# Shaping an antibody against Acb1

An arginine sits on a loop of Acb1, a phage anti-CBASS protein, with a glutamate and a tryptophan just before it. The antibody Fv followed here covers this loop and a nearby tyrosine-bearing one.

Target sequence: MSKFTAALLSEDDCISGHITLCFCDAEKAGKFSTFAGKGVAHIVDVQYWERVDLTVLIVDCKLANERYEYYKSLGYTYDYEFIPHISLGKGDLTKENQHLKGDRIVVGSEYARIY

Starting antibody: VH: QVQLQESGAELVRPGASVKLSCKASGYSFDDFLMNWVKQRPGQGLEWIGNIDPEDLKVNYNQKFKDKATLTVDKSSNTAYIQLSSPTSEDSAVYYCTRDSEVGPYWGQGTTLTVSA VL: DIQLTQSPALMSASPGEKVTMTCSASSSVNHMYWYQQKPRSSPKPWIYLNSTLASGVPARFSGSGSGTSYSLTISSMEAEDAATYYCQQANKDTETFGGGTKLELK

Every structure and every effect on binding described here comes from computation, not experiment. Numbering is sequential along each chain rather than by an antibody scheme. Antibody residues carry VH or VL, and all others belong to the target.

At the start, VH Asp99 forms a salt bridge with Arg51, while CDR-L1 meets Glu50, CDR-H3 rests on Trp49 and Tyr80, and CDR-H1 reaches Lys3. Each step makes one or more swaps in the parent sequence, the best design so far.

## Around the Arg51 loop

Step 1 makes VH p.Ser100Leu in CDR-H3, and the variant ranks far worse than the parent sequence. The serine only grazes Arg51, Val52 and Tyr80, and with leucine the complex cannot be modelled reliably. There may be too little room here for a branched, nonpolar side chain. Serine stays.

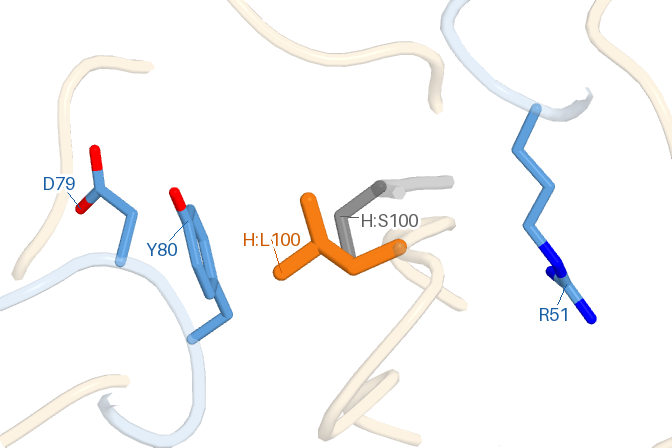
VH p.Ser100Leu near Arg51, Asp79 and Tyr80, with the old side chain gray, the new one orange and target residues blue. The close-ups each come from a single predicted structure, whose polar contacts are dashed; the description keeps to bonds found in a majority of the models.

Step 2 pairs VH p.Leu33Tyr in CDR-H1 with VL p.Thr52Asn in CDR-L2, giving a better predicted binder. Neither residue at VH 33 holds a lasting contact, and both at VL 52 merely brush Ile83. The gains lie elsewhere: the VH Pro104 backbone hydrogen-bonds to Tyr80, VL Pro45 leans on that tyrosine, and VL Tyr48 bonds to the Glu81 backbone. The interface may have resettled, though neither swap can be credited alone. Both are carried forward.

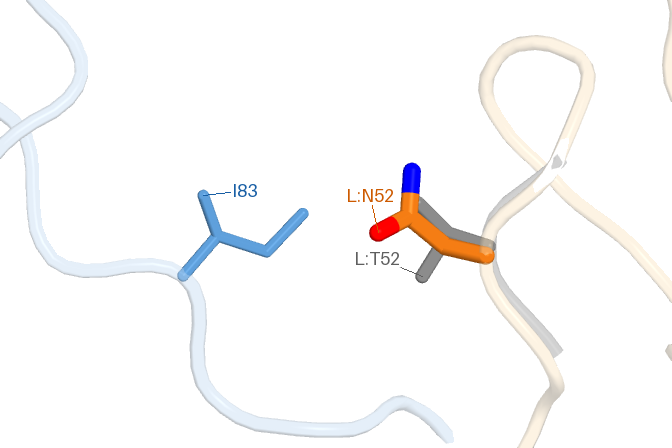
VL p.Thr52Asn beside Ile83.

Step 3, VH p.Phe32His in CDR-H1 with VL p.His31Ser in CDR-L1, scores far below the parent sequence. Beforehand, VH Phe32 lies against Phe23, and VL His31 touches and hydrogen-bonds to Glu50. Afterward, no dependable arrangement emerges. Serine may be too short to reach the carboxylate, or histidine too polar to replace phenylalanine. The pair is dropped.

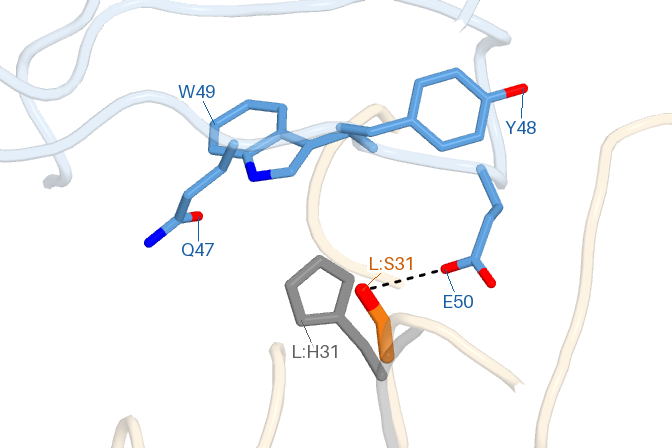
VL p.His31Ser with Gln47, Tyr48, Trp49 and Glu50.

Step 4 introduces VL p.Gln88Tyr in CDR-L3, and the result is a far poorer predicted binder. Glutamine hydrogen-bonds to Arg51, whereas the tyrosine variant has no convincing placement on the target. An amide oxygen suits arginine's donor groups, and a bulky ring probably cannot reproduce that geometry. Glutamine remains.

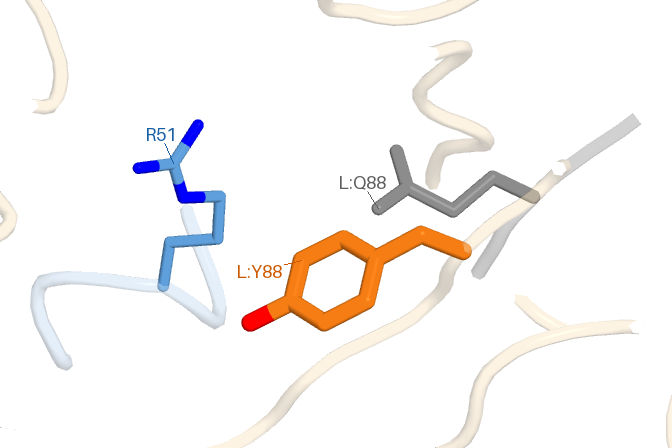
VL p.Gln88Tyr next to Arg51.

## The Lys3 and Phe23 patch and neighbouring loops

With VH p.Phe29Glu in CDR-H1, step 5 scores above the parent sequence. Phenylalanine has no stable partner on the target, but glutamate hydrogen-bonds to His18 and Thr20 and rests against Phe23. Nearby, VH Phe32 picks up Val52, while VH Glu101 leaves it for Leu54 and a hydrogen bond to His85. The carboxylate plausibly helps by engaging polar side chains that a phenyl ring cannot. This swap is kept.

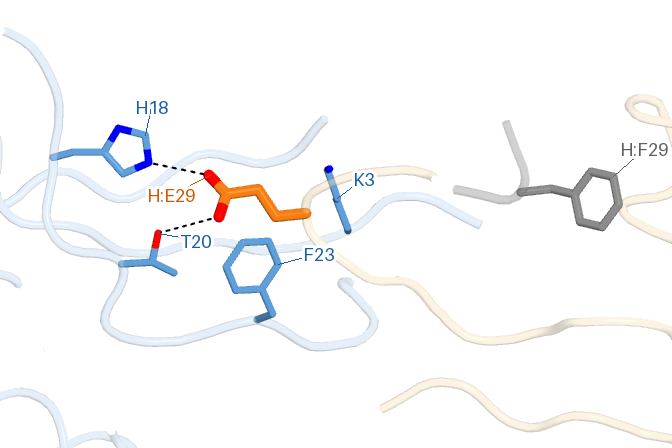
VH p.Phe29Glu among Lys3, His18, Thr20 and Phe23, with the old binder laid onto the new pose.

Step 6 combines VL p.Tyr33Arg in CDR-L1 with the framework swap VL p.Tyr48Phe and ranks far worse. In the parent sequence, VL Tyr33 lies against Arg51, while VL Tyr48 contacts Tyr80 and Ile83 and bonds to the Glu81 backbone. The variant yields no trustworthy structure. Repulsion between arginines is a likely cause, though losing the VL Tyr48 hydroxyl could also matter. Neither swap is kept.

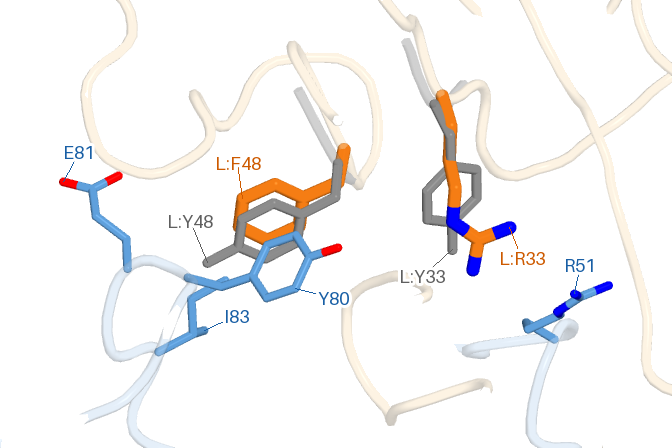
VL p.Tyr48Phe and VL p.Tyr33Arg with Arg51, Tyr80, Glu81 and Ile83.

In step 7, VH p.Tyr27Val in CDR-H1 and VL p.Leu53Lys in CDR-L2 leave the ranking about level. Valine preserves the tyrosine's contacts with Lys3, Phe23 and Asp25 and adds Cys24, suggesting that the ring is dispensable. Lysine, like leucine, hardly reaches Glu81. VH Glu29 gains packing against Thr20, but VL Ser55 loses its bond to the Tyr80 backbone. The parent sequence stands.

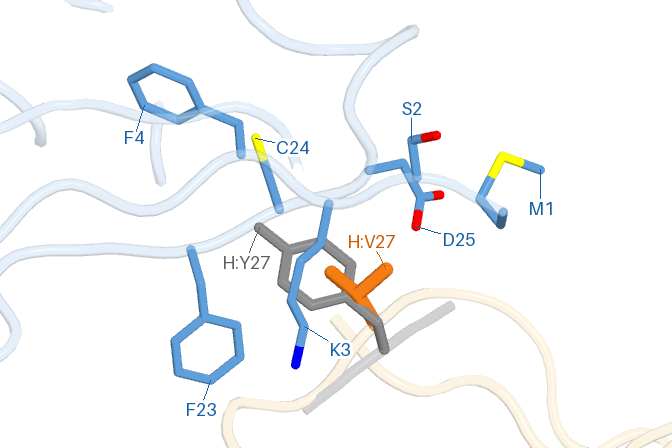
VH p.Tyr27Val near Lys3, Phe23, Cys24 and Asp25.

Step 8 joins VH p.Tyr27Phe to VH p.Glu101Tyr in CDR-H3, producing a poorer predicted binder. VH Phe27 only skims Lys3 and Phe23. VH Tyr101 still meets Trp49 and Leu54, but simply touches His85 where glutamate makes a hydrogen bond. The VL Ser55 bond to Tyr80 also disappears. Losing the His85 bond may explain the decline, although the swaps are not tested separately. Both are discarded.

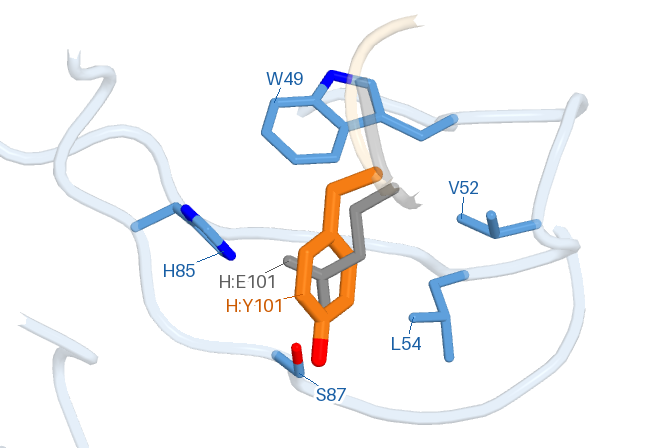
VH p.Glu101Tyr amid Trp49, Val52, Leu54, His85 and Ser87.

Step 9 tries VH p.Tyr27Leu with VL p.Asn91Ser in CDR-L3 and scores on a par with the parent sequence. Leucine makes only glancing contact with Lys3 and Phe23, while serine sits against Glu50 as asparagine does. Close packing at VH 27 therefore seems to matter little. Neither swap is adopted.

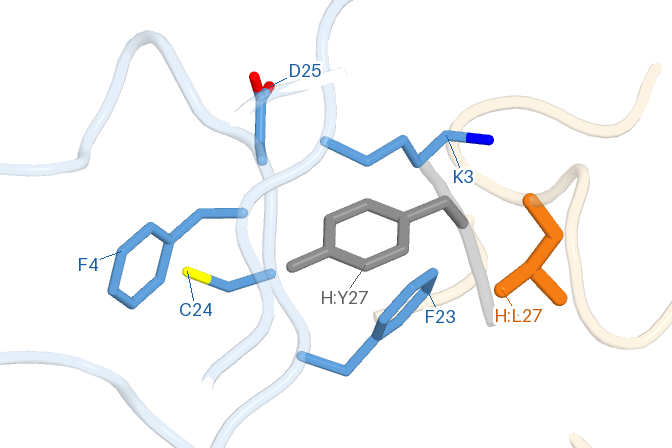
VH p.Tyr27Leu beside Lys3, Phe23 and Asp25.

## The Tyr80 loop and the Glu50 edge

Step 10 brings VH p.Val102Ile to CDR-H3 and VL p.Leu53Phe to CDR-L2, and the design ranks better. Isoleucine keeps valine's contacts with Trp49 and Tyr80, offering those rings a little more nonpolar surface. Where leucine scarcely meets Glu81, VL Phe53 rests on it, and their backbones hydrogen-bond. VL Asn52 also settles against Ile83, VL Ala54 meets Tyr80, and VH Gln1 bonds to the Thr77 backbone, although VH Tyr105 loses its packing with Tyr80. A closer fit of CDR-L2 may account for the gain. Both swaps enter the parent sequence.

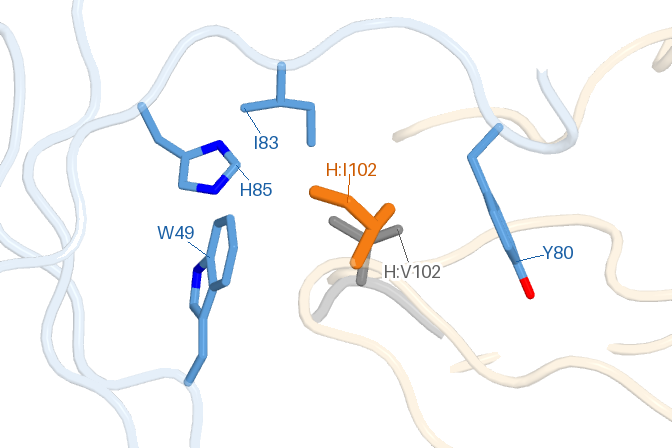
VH p.Val102Ile with Trp49, Tyr80, Ile83 and His85.

VH p.Phe32Leu and VL p.Tyr48Gly make up step 11, which scores below the parent sequence. Leucine retains Val52 but gives up Leu54, and glycine loses the tyrosine's hold on Tyr80, Ile83 and the Glu81 backbone. VL His31 also lets go of Glu50, which VL Asn30 takes up. The smaller residues probably leave gaps against the target, and both aromatics stay.

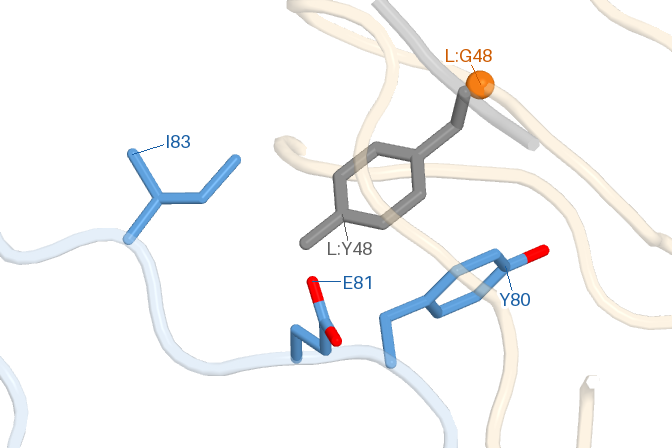
VL p.Tyr48Gly facing Tyr80, Glu81 and Ile83.

Step 12 applies VH p.Tyr33Asp in CDR-H1 and VL p.Asn30Lys in CDR-L1, with essentially no change in rank. Aspartate loses the tyrosine's faint touch on Arg51, while lysine exchanges a marginal Glu50 contact for a salt bridge with Asp92. That gain may be offset elsewhere, since VH Tyr27 leaves Lys3 and VH Glu29 loses its bond to His18. The pair is set aside.

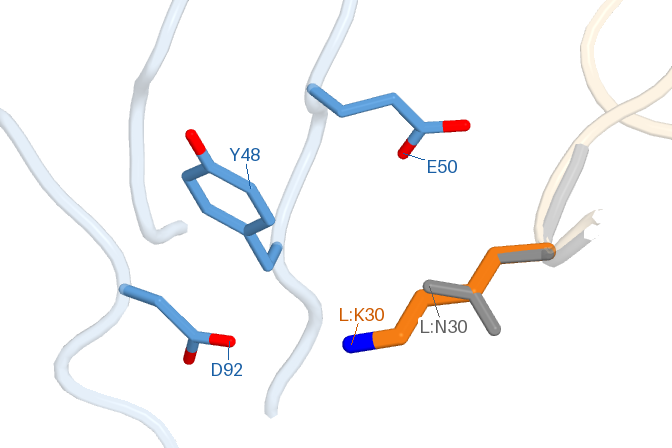
VL p.Asn30Lys near target Tyr48, Glu50 and Asp92.

In step 13, VH p.Ile102Leu plus the CDR-L2 swap VL p.Ala54Gln gives a poorer predicted binder. Leucine keeps Trp49 and Tyr80 and adds Ile83. Glutamine keeps alanine's contact with Tyr80 and adds a hydrogen bond to the Asp79 backbone. These contacts do not explain the decline, a reminder that touching more of the target need not help. Neither swap goes forward.

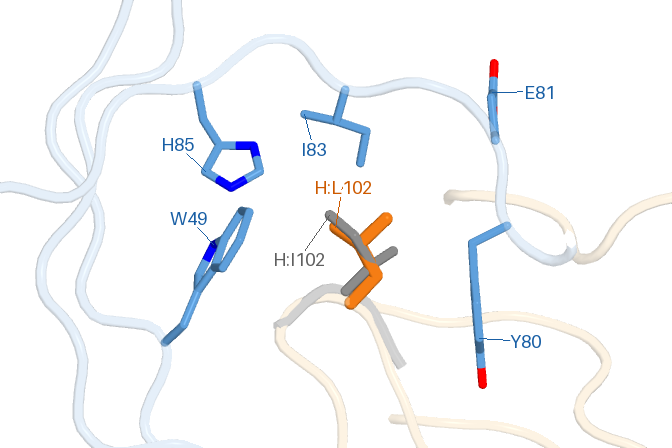
VH p.Ile102Leu among Trp49, Tyr80 and Ile83.

Step 14 tests VL p.Asn30His alone and ranks about even with the parent sequence. Asparagine only brushes Glu50, whereas histidine lies against both Glu50 and target Tyr48, and VL Tyr33 gains a hydrogen bond to Glu50. As with lysine here, added contact brings no evident benefit, perhaps because water competes well at this edge. Asparagine is retained.

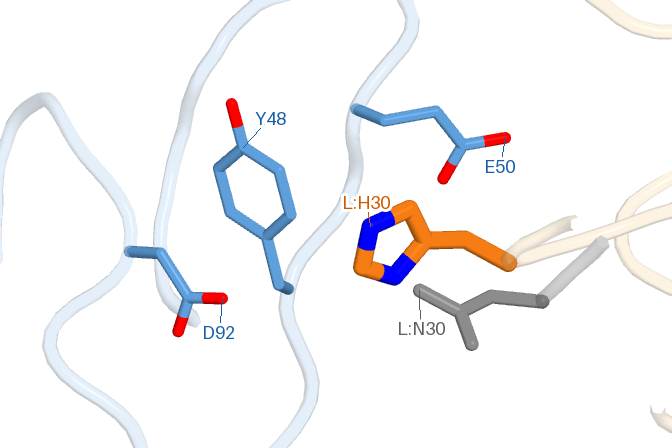
VL p.Asn30His near target Tyr48, Glu50 and Asp92.

## The target's N-terminus and the flank of Arg51

Step 15 couples VH p.Gly26Tyr in CDR-H1 with VL p.Tyr33Phe and scores above the parent sequence. Glycine hardly meets Asp25, but tyrosine spreads over Met1, Ser2 and Lys3 while its backbone bonds to Asp25. VH Ser25 gains hydrogen bonds to Asp25 and Lys28, and the VH Glu29 backbone bonds to Lys3. In exchange, VH Gln1 releases Thr77, VH Tyr27 leaves Lys3, and VL Ala54 leaves Tyr80. VL Phe33 keeps a ring against Arg51. The new contacts suggest that VH Tyr26 contributes, but its effect is not isolated. Both swaps are kept.

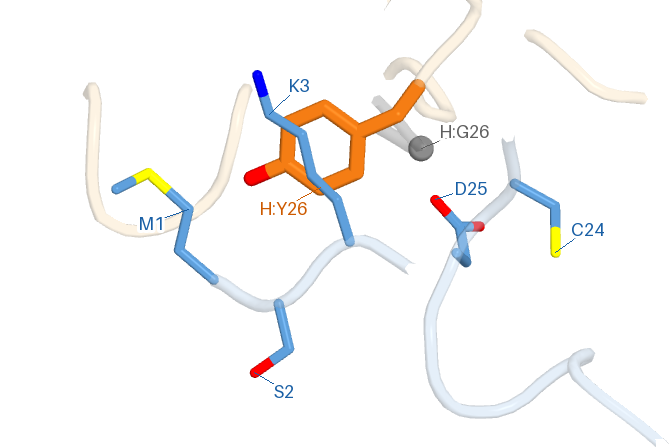
VH p.Gly26Tyr with Met1, Ser2, Lys3, Cys24 and Asp25.

## The whole interface

The design from step 15 is the best overall. It ranks far better than the starting antibody, and its interface is modelled with confidence.

Final sequence: VH: QVQLQESGAELVRPGASVKLSCKASYYSEDDFYMNWVKQRPGQGLEWIGNIDPEDLKVNYNQKFKDKATLTVDKSSNTAYIQLSSPTSEDSAVYYCTRDSEIGPYWGQGTTLTVSA VL: DIQLTQSPALMSASPGEKVTMTCSASSSVNHMFWYQQKPRSSPKPWIYLNSNFASGVPARFSGSGSGTSYSLTISSMEAEDAATYYCQQANKDTETFGGGTKLELK

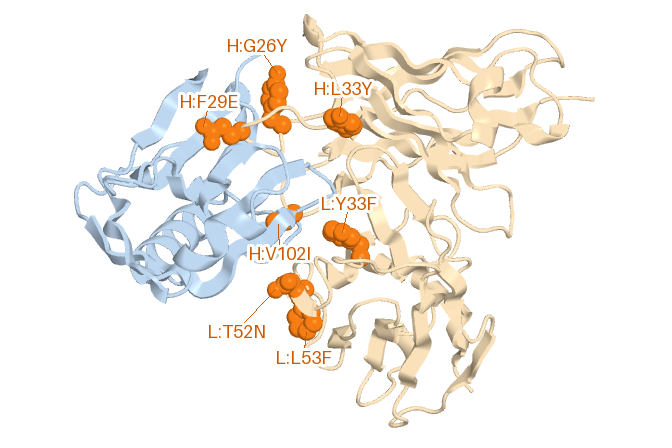
The final complex, with the target pale blue, the binder pale orange and side chains that differ from the start as orange spheres.

Around Arg51, the predictions favor acids at VH 99 and VL 95, glutamine at VL 88 and an aromatic ring at VL 33, with VL His31 bonding to neighbouring Glu50. Across Trp49 and the Tyr80 loop, they favor the nonpolar surfaces of VH Ile102, VL Tyr48 and VL Phe53, supported by hydrogen bonds to the target backbone. Glutamates at VH 29 and VH 101 suit His18 and His85, and VH Glu29 is the only gain traced to a single swap. Aromatics at VH 26 and VH 32 cover the target's N-terminus and the Val52 and Leu54 patch, respectively.

The predictions argue against bulk at VH 100 or VL 88. Less certainly, because the swaps come in pairs, they disfavor positive charge at VL 33, leucine at VH 102 with glutamine at VL 54, and the replacements tried for VH Phe32, VH Glu101, VL His31 and VL Tyr48. VH 27 and VL 30 appear tolerant, but offer little predicted gain.